Designing a minibinder against a universal stress protein

How can a small protein hold a surface that is partly polar backbone and partly greasy side chains? The site on this universal stress protein from Eubacteriales combines the edge of a strand, which offers hydrogen bonds, with a neighboring patch of helix and loop, which offers nonpolar contact. A binder of 68 residues has to fit both at once. All structures and outcomes here are model predictions, and none has been tested by experiment.

Target sequence, possibly one domain of the protein: MIGLYHKILVPYNNTPQSNSAVQHAYKMAVAAKASMTLFHVVPEAPSDDGEAGGADGFKRTNSIKENKDKAKLMLDQIKRSFSSPDVKIDIAVATGKPSHEVCKKAKIEGYDVIVMGSRGLGKIPGLLSGSVSSKVSRNAPCPVILIHAAN

Starting binder sequence: EDELDFYPNVFDLPPGDPEEMLKQAERLYEEYKKRIKEEGSDEESEFALKQAERFYESYKSILELMIN

The predicted pose of the binder on its target:
């Protein structure tokens, strides 16, 4: 008999697709009586454009600590929006390369499934994808559910 | 990884109600099985198919709980 998931990792970056992923993961957690972790990775270096630190909805400063503190506040706000007692929701923030840190956390802490947003880029065979979700899909130590924005 | 959107342990889904998501997950799983058959049967292909089946059945079970 195939078992249900118990521990769900939810990478979050304040984008429409990541919000959809969080909502889906919450419904999964309620149904499966699982725990979930909202997880954000702050890049170690800023992008070439400064505030354009990637394809996420977080505004970045040069201070890694300040960026981690801002991420924790945002994740806590999301956690509180699900204030139902039915699901244990944890938050966590790391620094590093997003796809690397997501896969590492899933492996080291034994998550059963990753639920995260996908930009839903067009299906062009052979086109190199630079997205975090594409790299997580390739390298994850556990199943991955990608949720598109609805468009 | 070079041309495919399919991985043995990944579903890439639009948001929707659980019934619609289950239909999409089933389609993706069936298409993945067809692709593995086209690549031939070997030890790596059998392992990947087994992992995909475990994932699909687990996710299906959760979606069914969300429907009911």
């Amino acid at each position: 008999m195939i078992g249900l998931y118990h521990k769900i990792l939810v990478p979050y970056n304040n984008t429409p697709q990541s919000n959809s992923a969080v909502q889906h993961a919450y419904k999964m957690a309620v149904a499966a009586k699982a725990s979930m972790t909202l997880f954000h990775v702050v890049p170690e270096a800023p992008s070439d454009d400064g505030e354009a630190g990637g394809a996420d909805g977080f505004k970045r400063t040069n201070s890694i600590k300040e960026n981690k503190d801002k991420a924790k506040l945002m994740l806590d706000q999301i956690k509180r929006s699900f204030s139902s007692p039915d699901v244990k929701i944890d938050i966590a923030v790391a620094t590093g390369k997003p796809s690397h840190e997501v896969c590492k956390k899933a492996k080291i802490e034994g998550y059963d499934v990753i639920v995260m947003g996908s930009r839903g880029l067009g299906k062009i065979p052979g086109l190199l994808s630079g997205s975090v979700s594409s790299k997580v899909s390739r390298n994850a130590p556990c199943p991955v559910i990608l949720i598109h924005a609805a468009n | 990884e070079d041309e495919l959107d399919f991985y043995p342990n990944v579903f890439d889904l639009p948001p929707g109600d659980p019934e619609e998501m289950l239909k999409q997950a089933e389609r993706l799983y069936e298409e993945y099985k067809k692709r593995i058959k086209e690549e031939g049967s070997d030890e790596e292909s059998e392992f990947a198919l087994k992992q995909a089946e475990r994932f699909y059945e687990s996710y299906k079970s959760i979606l069914e709980l969300m429907i009911n």

In the starting model, the binder's short strand, residues 10 to 13, pairs with the target strand running from V144 to I147. The binder's second helix lies across target Y5, H24, M28 and their neighbors. Each design is made from the best one so far, called the template, and compared with it. All changes are in the binder.

What happens when P14V and Y59E are made together? Binder P14, in a loop, only grazes target H148, while Y59 on the second helix hydrogen-bonds to target H24 and rests against M28 and I145. The pair is computed to be strongly unfavorable, and no reliable bound structure emerges. Replacing an aromatic ring with a carboxylate beside two nonpolar residues is a plausible cause, but the two changes cannot be separated.

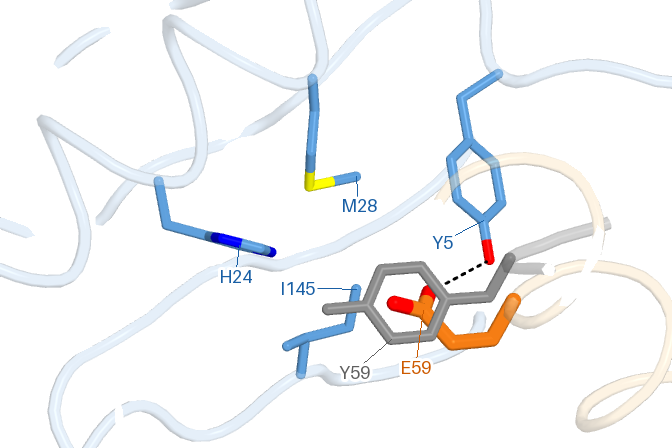
Y59E near target Y5, H24, M28 and I145, with the old side chain in gray, the new one in orange and target residues in blue. Each close-up shows one of several predicted models, with close polar atoms joined by dashes; some don't hold up in repeat predictions, and the text doesn't count them.

What does I62V do on the same helix? The isoleucine contacts target Y5, M28 and A32. The design ranks higher and becomes the template. Valine keeps Y5 and M28 but loses A32, and binder N9 loses its contact with target P143. Fewer contacts do not explain a gain, though a smaller nonpolar side chain may let the helix settle more comfortably.

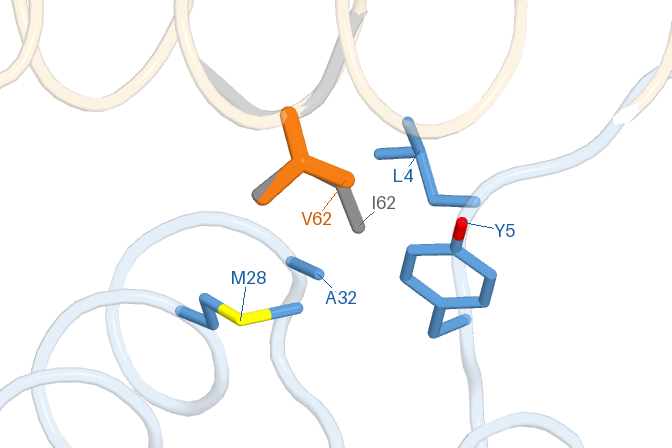
I62V with target L4, Y5, M28 and A32.

How does S58T fare, one helical turn away? The serine lies against target Y5. The predicted effect is neutral, so the template stays. Threonine's extra methyl group extends the contact to target L4, while binder P15 loses target A149. There appears to be room for the methyl, with no net benefit here.

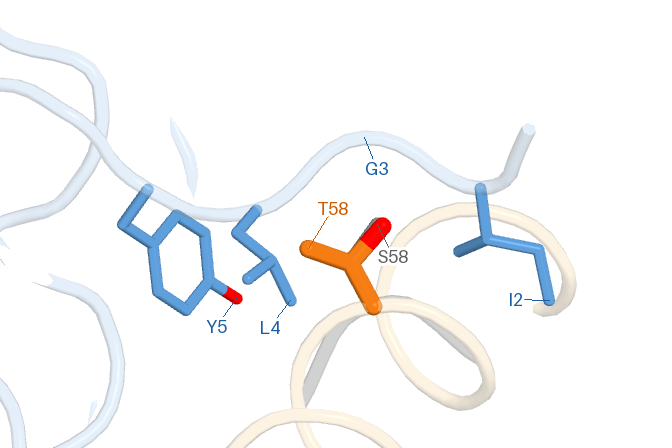
S58T with target I2, G3, L4 and Y5.

And S58M, at that same serine beside target Y5? This change is predicted to impair binding severely, and the model cannot place the binder with confidence. Since serine and threonine both fit, the likely problem is methionine's length in a space where the helix runs close to the target.

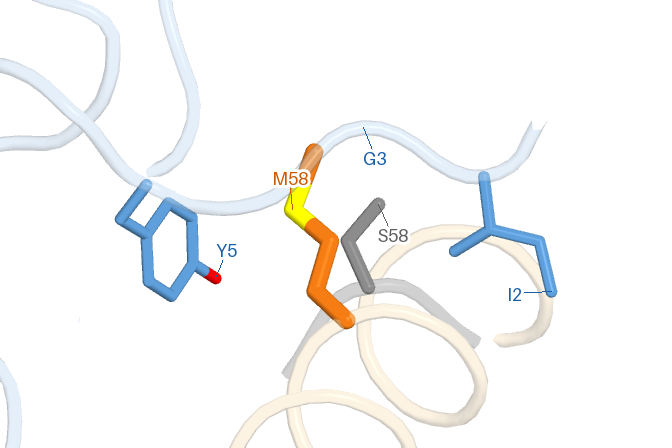
S58M with target I2, G3 and Y5.

What follows from F11S in the binder's strand? F11 makes backbone hydrogen bonds with target V144 and L146. The design ranks far lower and yields no dependable complex. Serine has the same backbone groups, so those bonds alone do not account for the result. The aromatic ring may support the binder's own fold or hold the strand in shape for pairing.

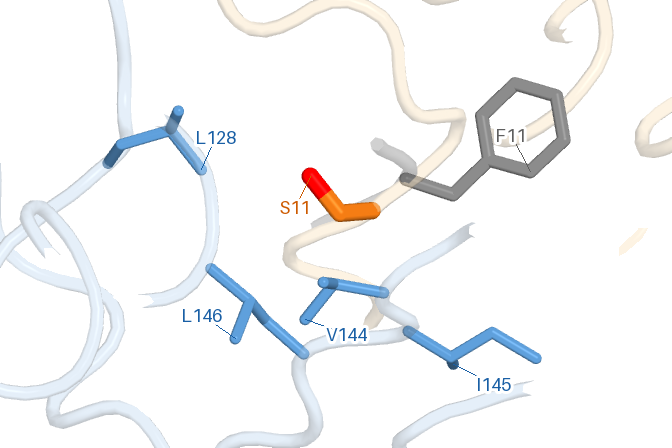
F11S with target L128, V144, I145 and L146.

What about L4F, near the binder's N terminus? This loop leucine has no consistent contact with the target in the template. The ranking is essentially unchanged, and the change is not kept. Phenylalanine finds no steady partner either, which probably explains why its larger surface adds nothing.

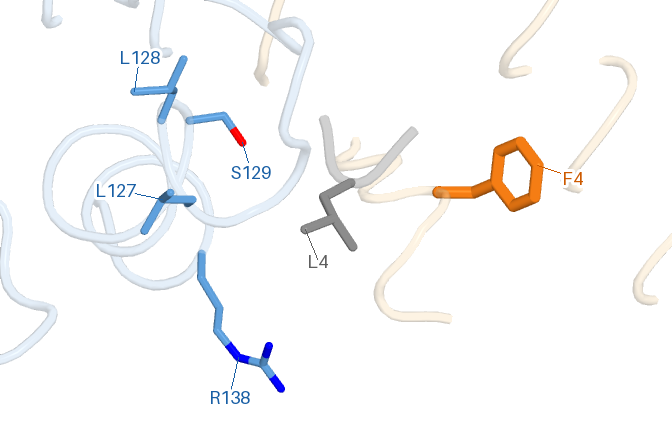
Binder change L4F with target L127, L128, S129 and R138.

How does the binder respond to V10N with P15T? Strand residue V10 contacts target S137, V144 and L146, and loop residue P15 nestles against target I147, H148, A149 and A150. The predicted effect is strongly negative. Asparagine keeps S137 and V144 but loses L146. Threonine trades proline's broad contact for a backbone hydrogen bond with H148, and binder P14 now leans on that histidine. The new interactions apparently do not repay the lost nonpolar contact, although either change could be responsible.

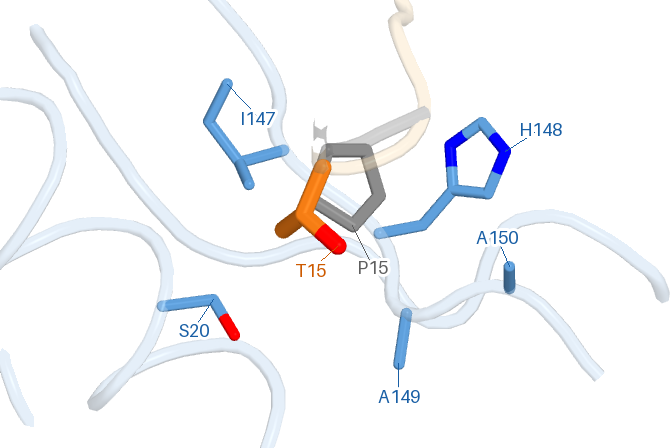
P15T with target S20, I147, H148, A149 and A150.

What is the effect of L63Y on the second helix? The leucine makes only glancing contact with target H24. The change is computed to be highly unfavorable, leaving no trustworthy binding arrangement. So slight an original contact says little about why. Tyrosine may crowd the interface or disturb the packing of the binder's own helices.

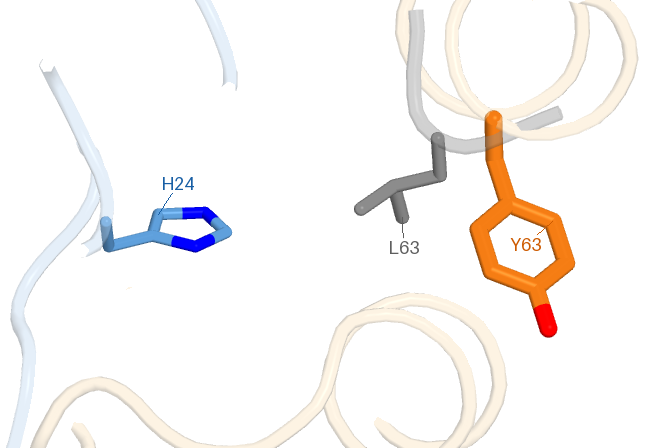
L63Y laid onto the earlier design's pose, with target H24.

What does D12E bring to the strand? The aspartate touches target L146 and H148 and hydrogen-bonds to the histidine. The change is predicted to improve binding, and this design becomes the template, carrying I62V with it. Glutamate retains those interactions and adds a hydrogen bond to target S118, while binder N9 regains target P143. One more methylene probably lets the same acidic group reach a second polar partner.

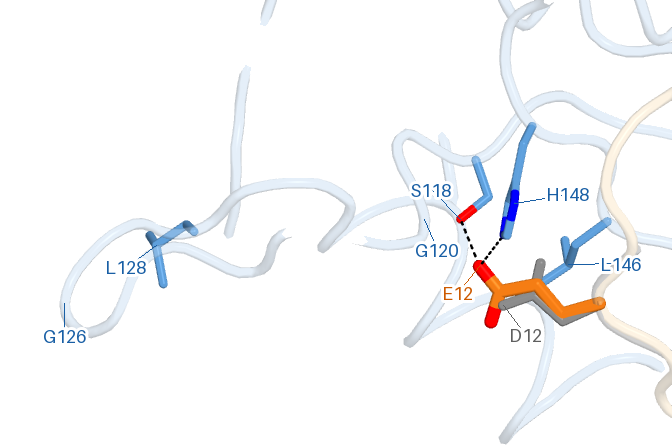
D12E with target S118, G120, G126, L128, L146 and H148.

What about L13R, next along the strand? The leucine's backbone hydrogen-bonds with target L146 and H148. This design ranks much lower, with no convincing placement on the target. Arginine could make the same backbone bonds, so the likely difficulty is its long, charged side chain, which may be costly to bury where leucine sits comfortably.

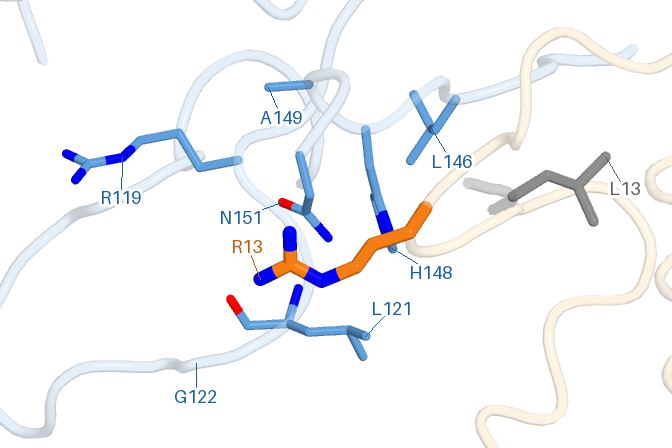
L13R laid onto the earlier design's pose, with target R119, L121, G122, L146, H148, A149 and N151.

How do P15I and Y59W fare as a pair? P15 lies along target I147 to A150, and Y59 contacts target H24, M28 and I145, with a hydrogen bond to H24. The predicted effect is sharply negative, and the bound structure is uncertain. Both replacements are hydrophobic, which suggests that shape matters: isoleucine lacks proline's ring, and tryptophan is bulkier than tyrosine and has no hydroxyl. Neither can be blamed individually.

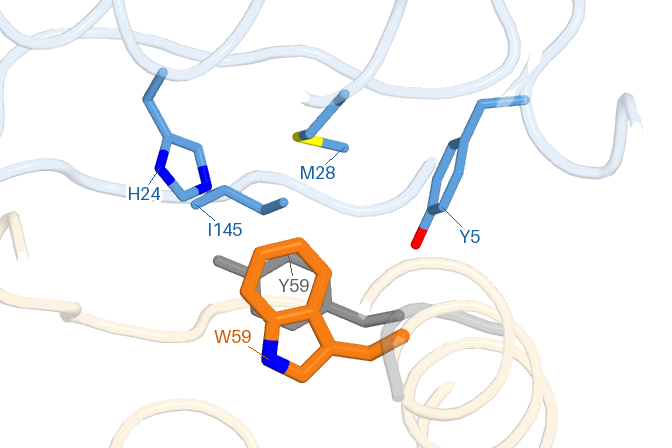
Y59W with target Y5, H24, M28 and I145.

What happens with L13K? Again the change replaces the leucine whose backbone pairs with target L146 and H148. Lysine is predicted to impair binding greatly and gives no reliable complex. Two different positive side chains now have the same result, consistent with a need for nonpolar character here, whether for the interface or for the binder's fold.

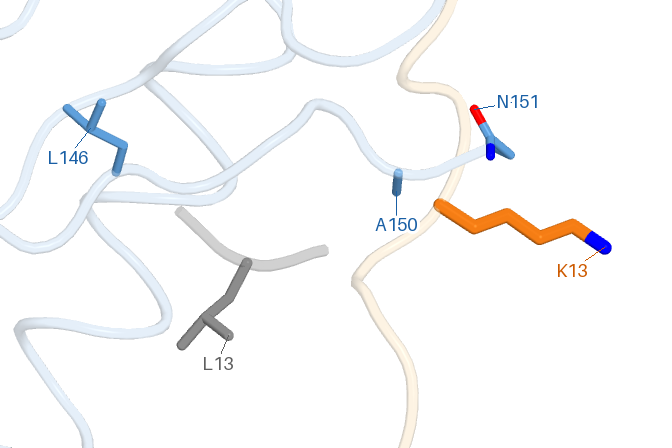
L13K laid onto the earlier design's pose, with target L146, A150 and N151.

What comes of combining P14E with S58T? Binder P14 just brushes target H148, and S58 contacts target Y5. The combination is computed to be favorable and becomes the template. Glutamate lies against H148 and hydrogen-bonds to it, threonine contacts target L4 and Y5, and binder L13 gains contact with target I147. S58T was neutral on an earlier template, which points toward P14E and its new bond. However, P14E is never tested alone, and the two may work together.

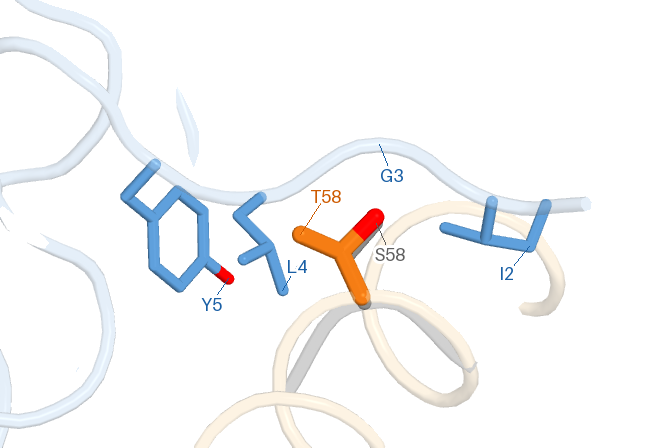
S58T with target I2, G3, L4 and Y5.

What do S61A and L65K do on the second helix? S61 lightly touches target I2 and L4, and L65 rests against target L4 and A31. The design ranks about level with the template, which is retained. Alanine still skims L4, and lysine keeps both of leucine's partners. Its methylene chain may supply the nonpolar contact while its charged tip stays in water.

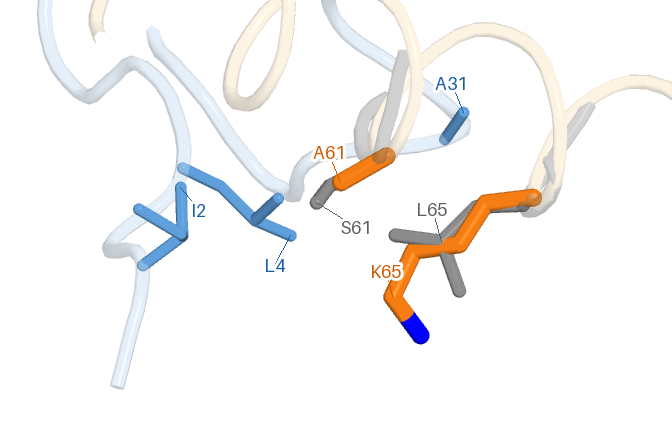
L65K and S61A with target I2, L4 and A31.

How does N9R behave, just before the binder's strand? The asparagine contacts target P143 and forms a backbone hydrogen bond with target V144. No clear change in binding is predicted, and the template stands. Arginine preserves both interactions and adds contact with target C142. The backbone probably matters more here than the side chain.

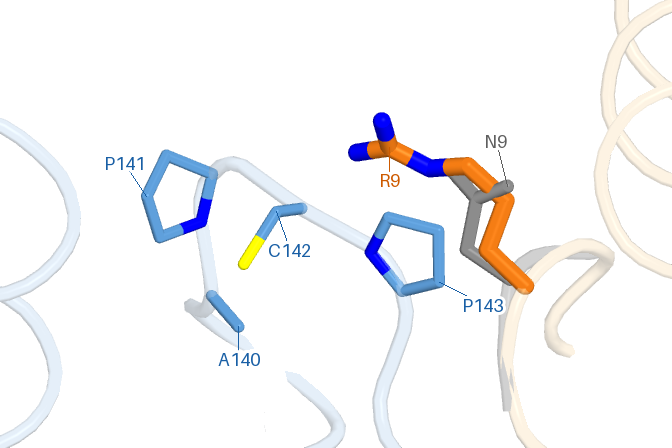
N9R with target A140, P141, C142 and P143.

And N9R together with S61A? In the template, N9 engages target P143 and V144, while S61 grazes target I2 and L4. The computed effect is again neutral, so neither is adopted. Arginine makes the same contacts as before, and alanine faintly touches L4. Since N9R alone is also neutral, the serine hydroxyl seems to contribute little.

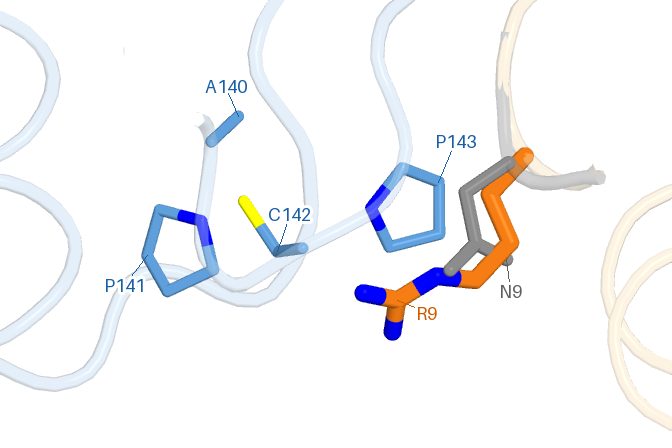
N9R, from the design paired with S61A, with target A140, P141, C142 and P143.

The best design overall carries D12E, P14E, S58T and I62V. It ranks far higher than the start, and its interface is predicted with confidence. In its model, binder V62 touches target A32 again, and binder L4 contacts target S134.

Final binder sequence: EDELDFYPNVFELEPGDPEEMLKQAERLYEEYKKRIKEEGSDEESEFALKQAERFYETYKSVLELMIN

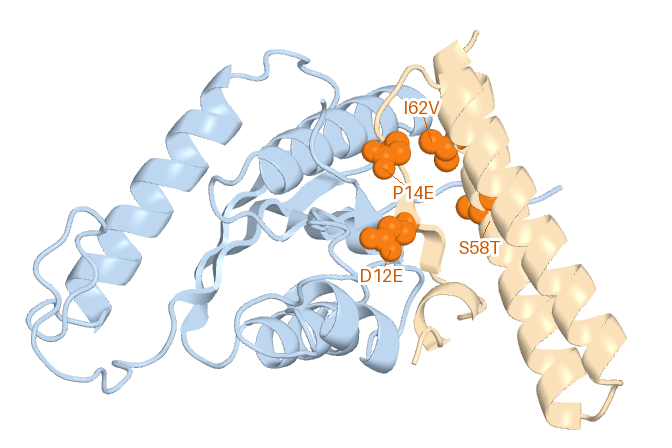
The whole final complex, with the target in pale blue, the binder in pale orange and the side chains that differ from the start as orange spheres.

For this target, the predictions favor a binder strand whose backbone pairs with target V144, L146 and H148, with phenylalanine kept at binder position 11 and leucine at 13. They favor glutamate at 12, reaching target S118 and H148, and probably another at 14, also bonding to H148. Binder V10, P15 and Y59 make broad contacts and look worth keeping, though they are changed only in pairs.

Against target Y5 and M28, the predictions favor compact side chains: serine or threonine at binder position 58 and valine at 62. Binder positions 4, 9, 61 and 65 tolerate the replacements tried. The changes to avoid, by these predictions, are serine at 11, a long positive side chain at 13, methionine at 58 and tyrosine at 63.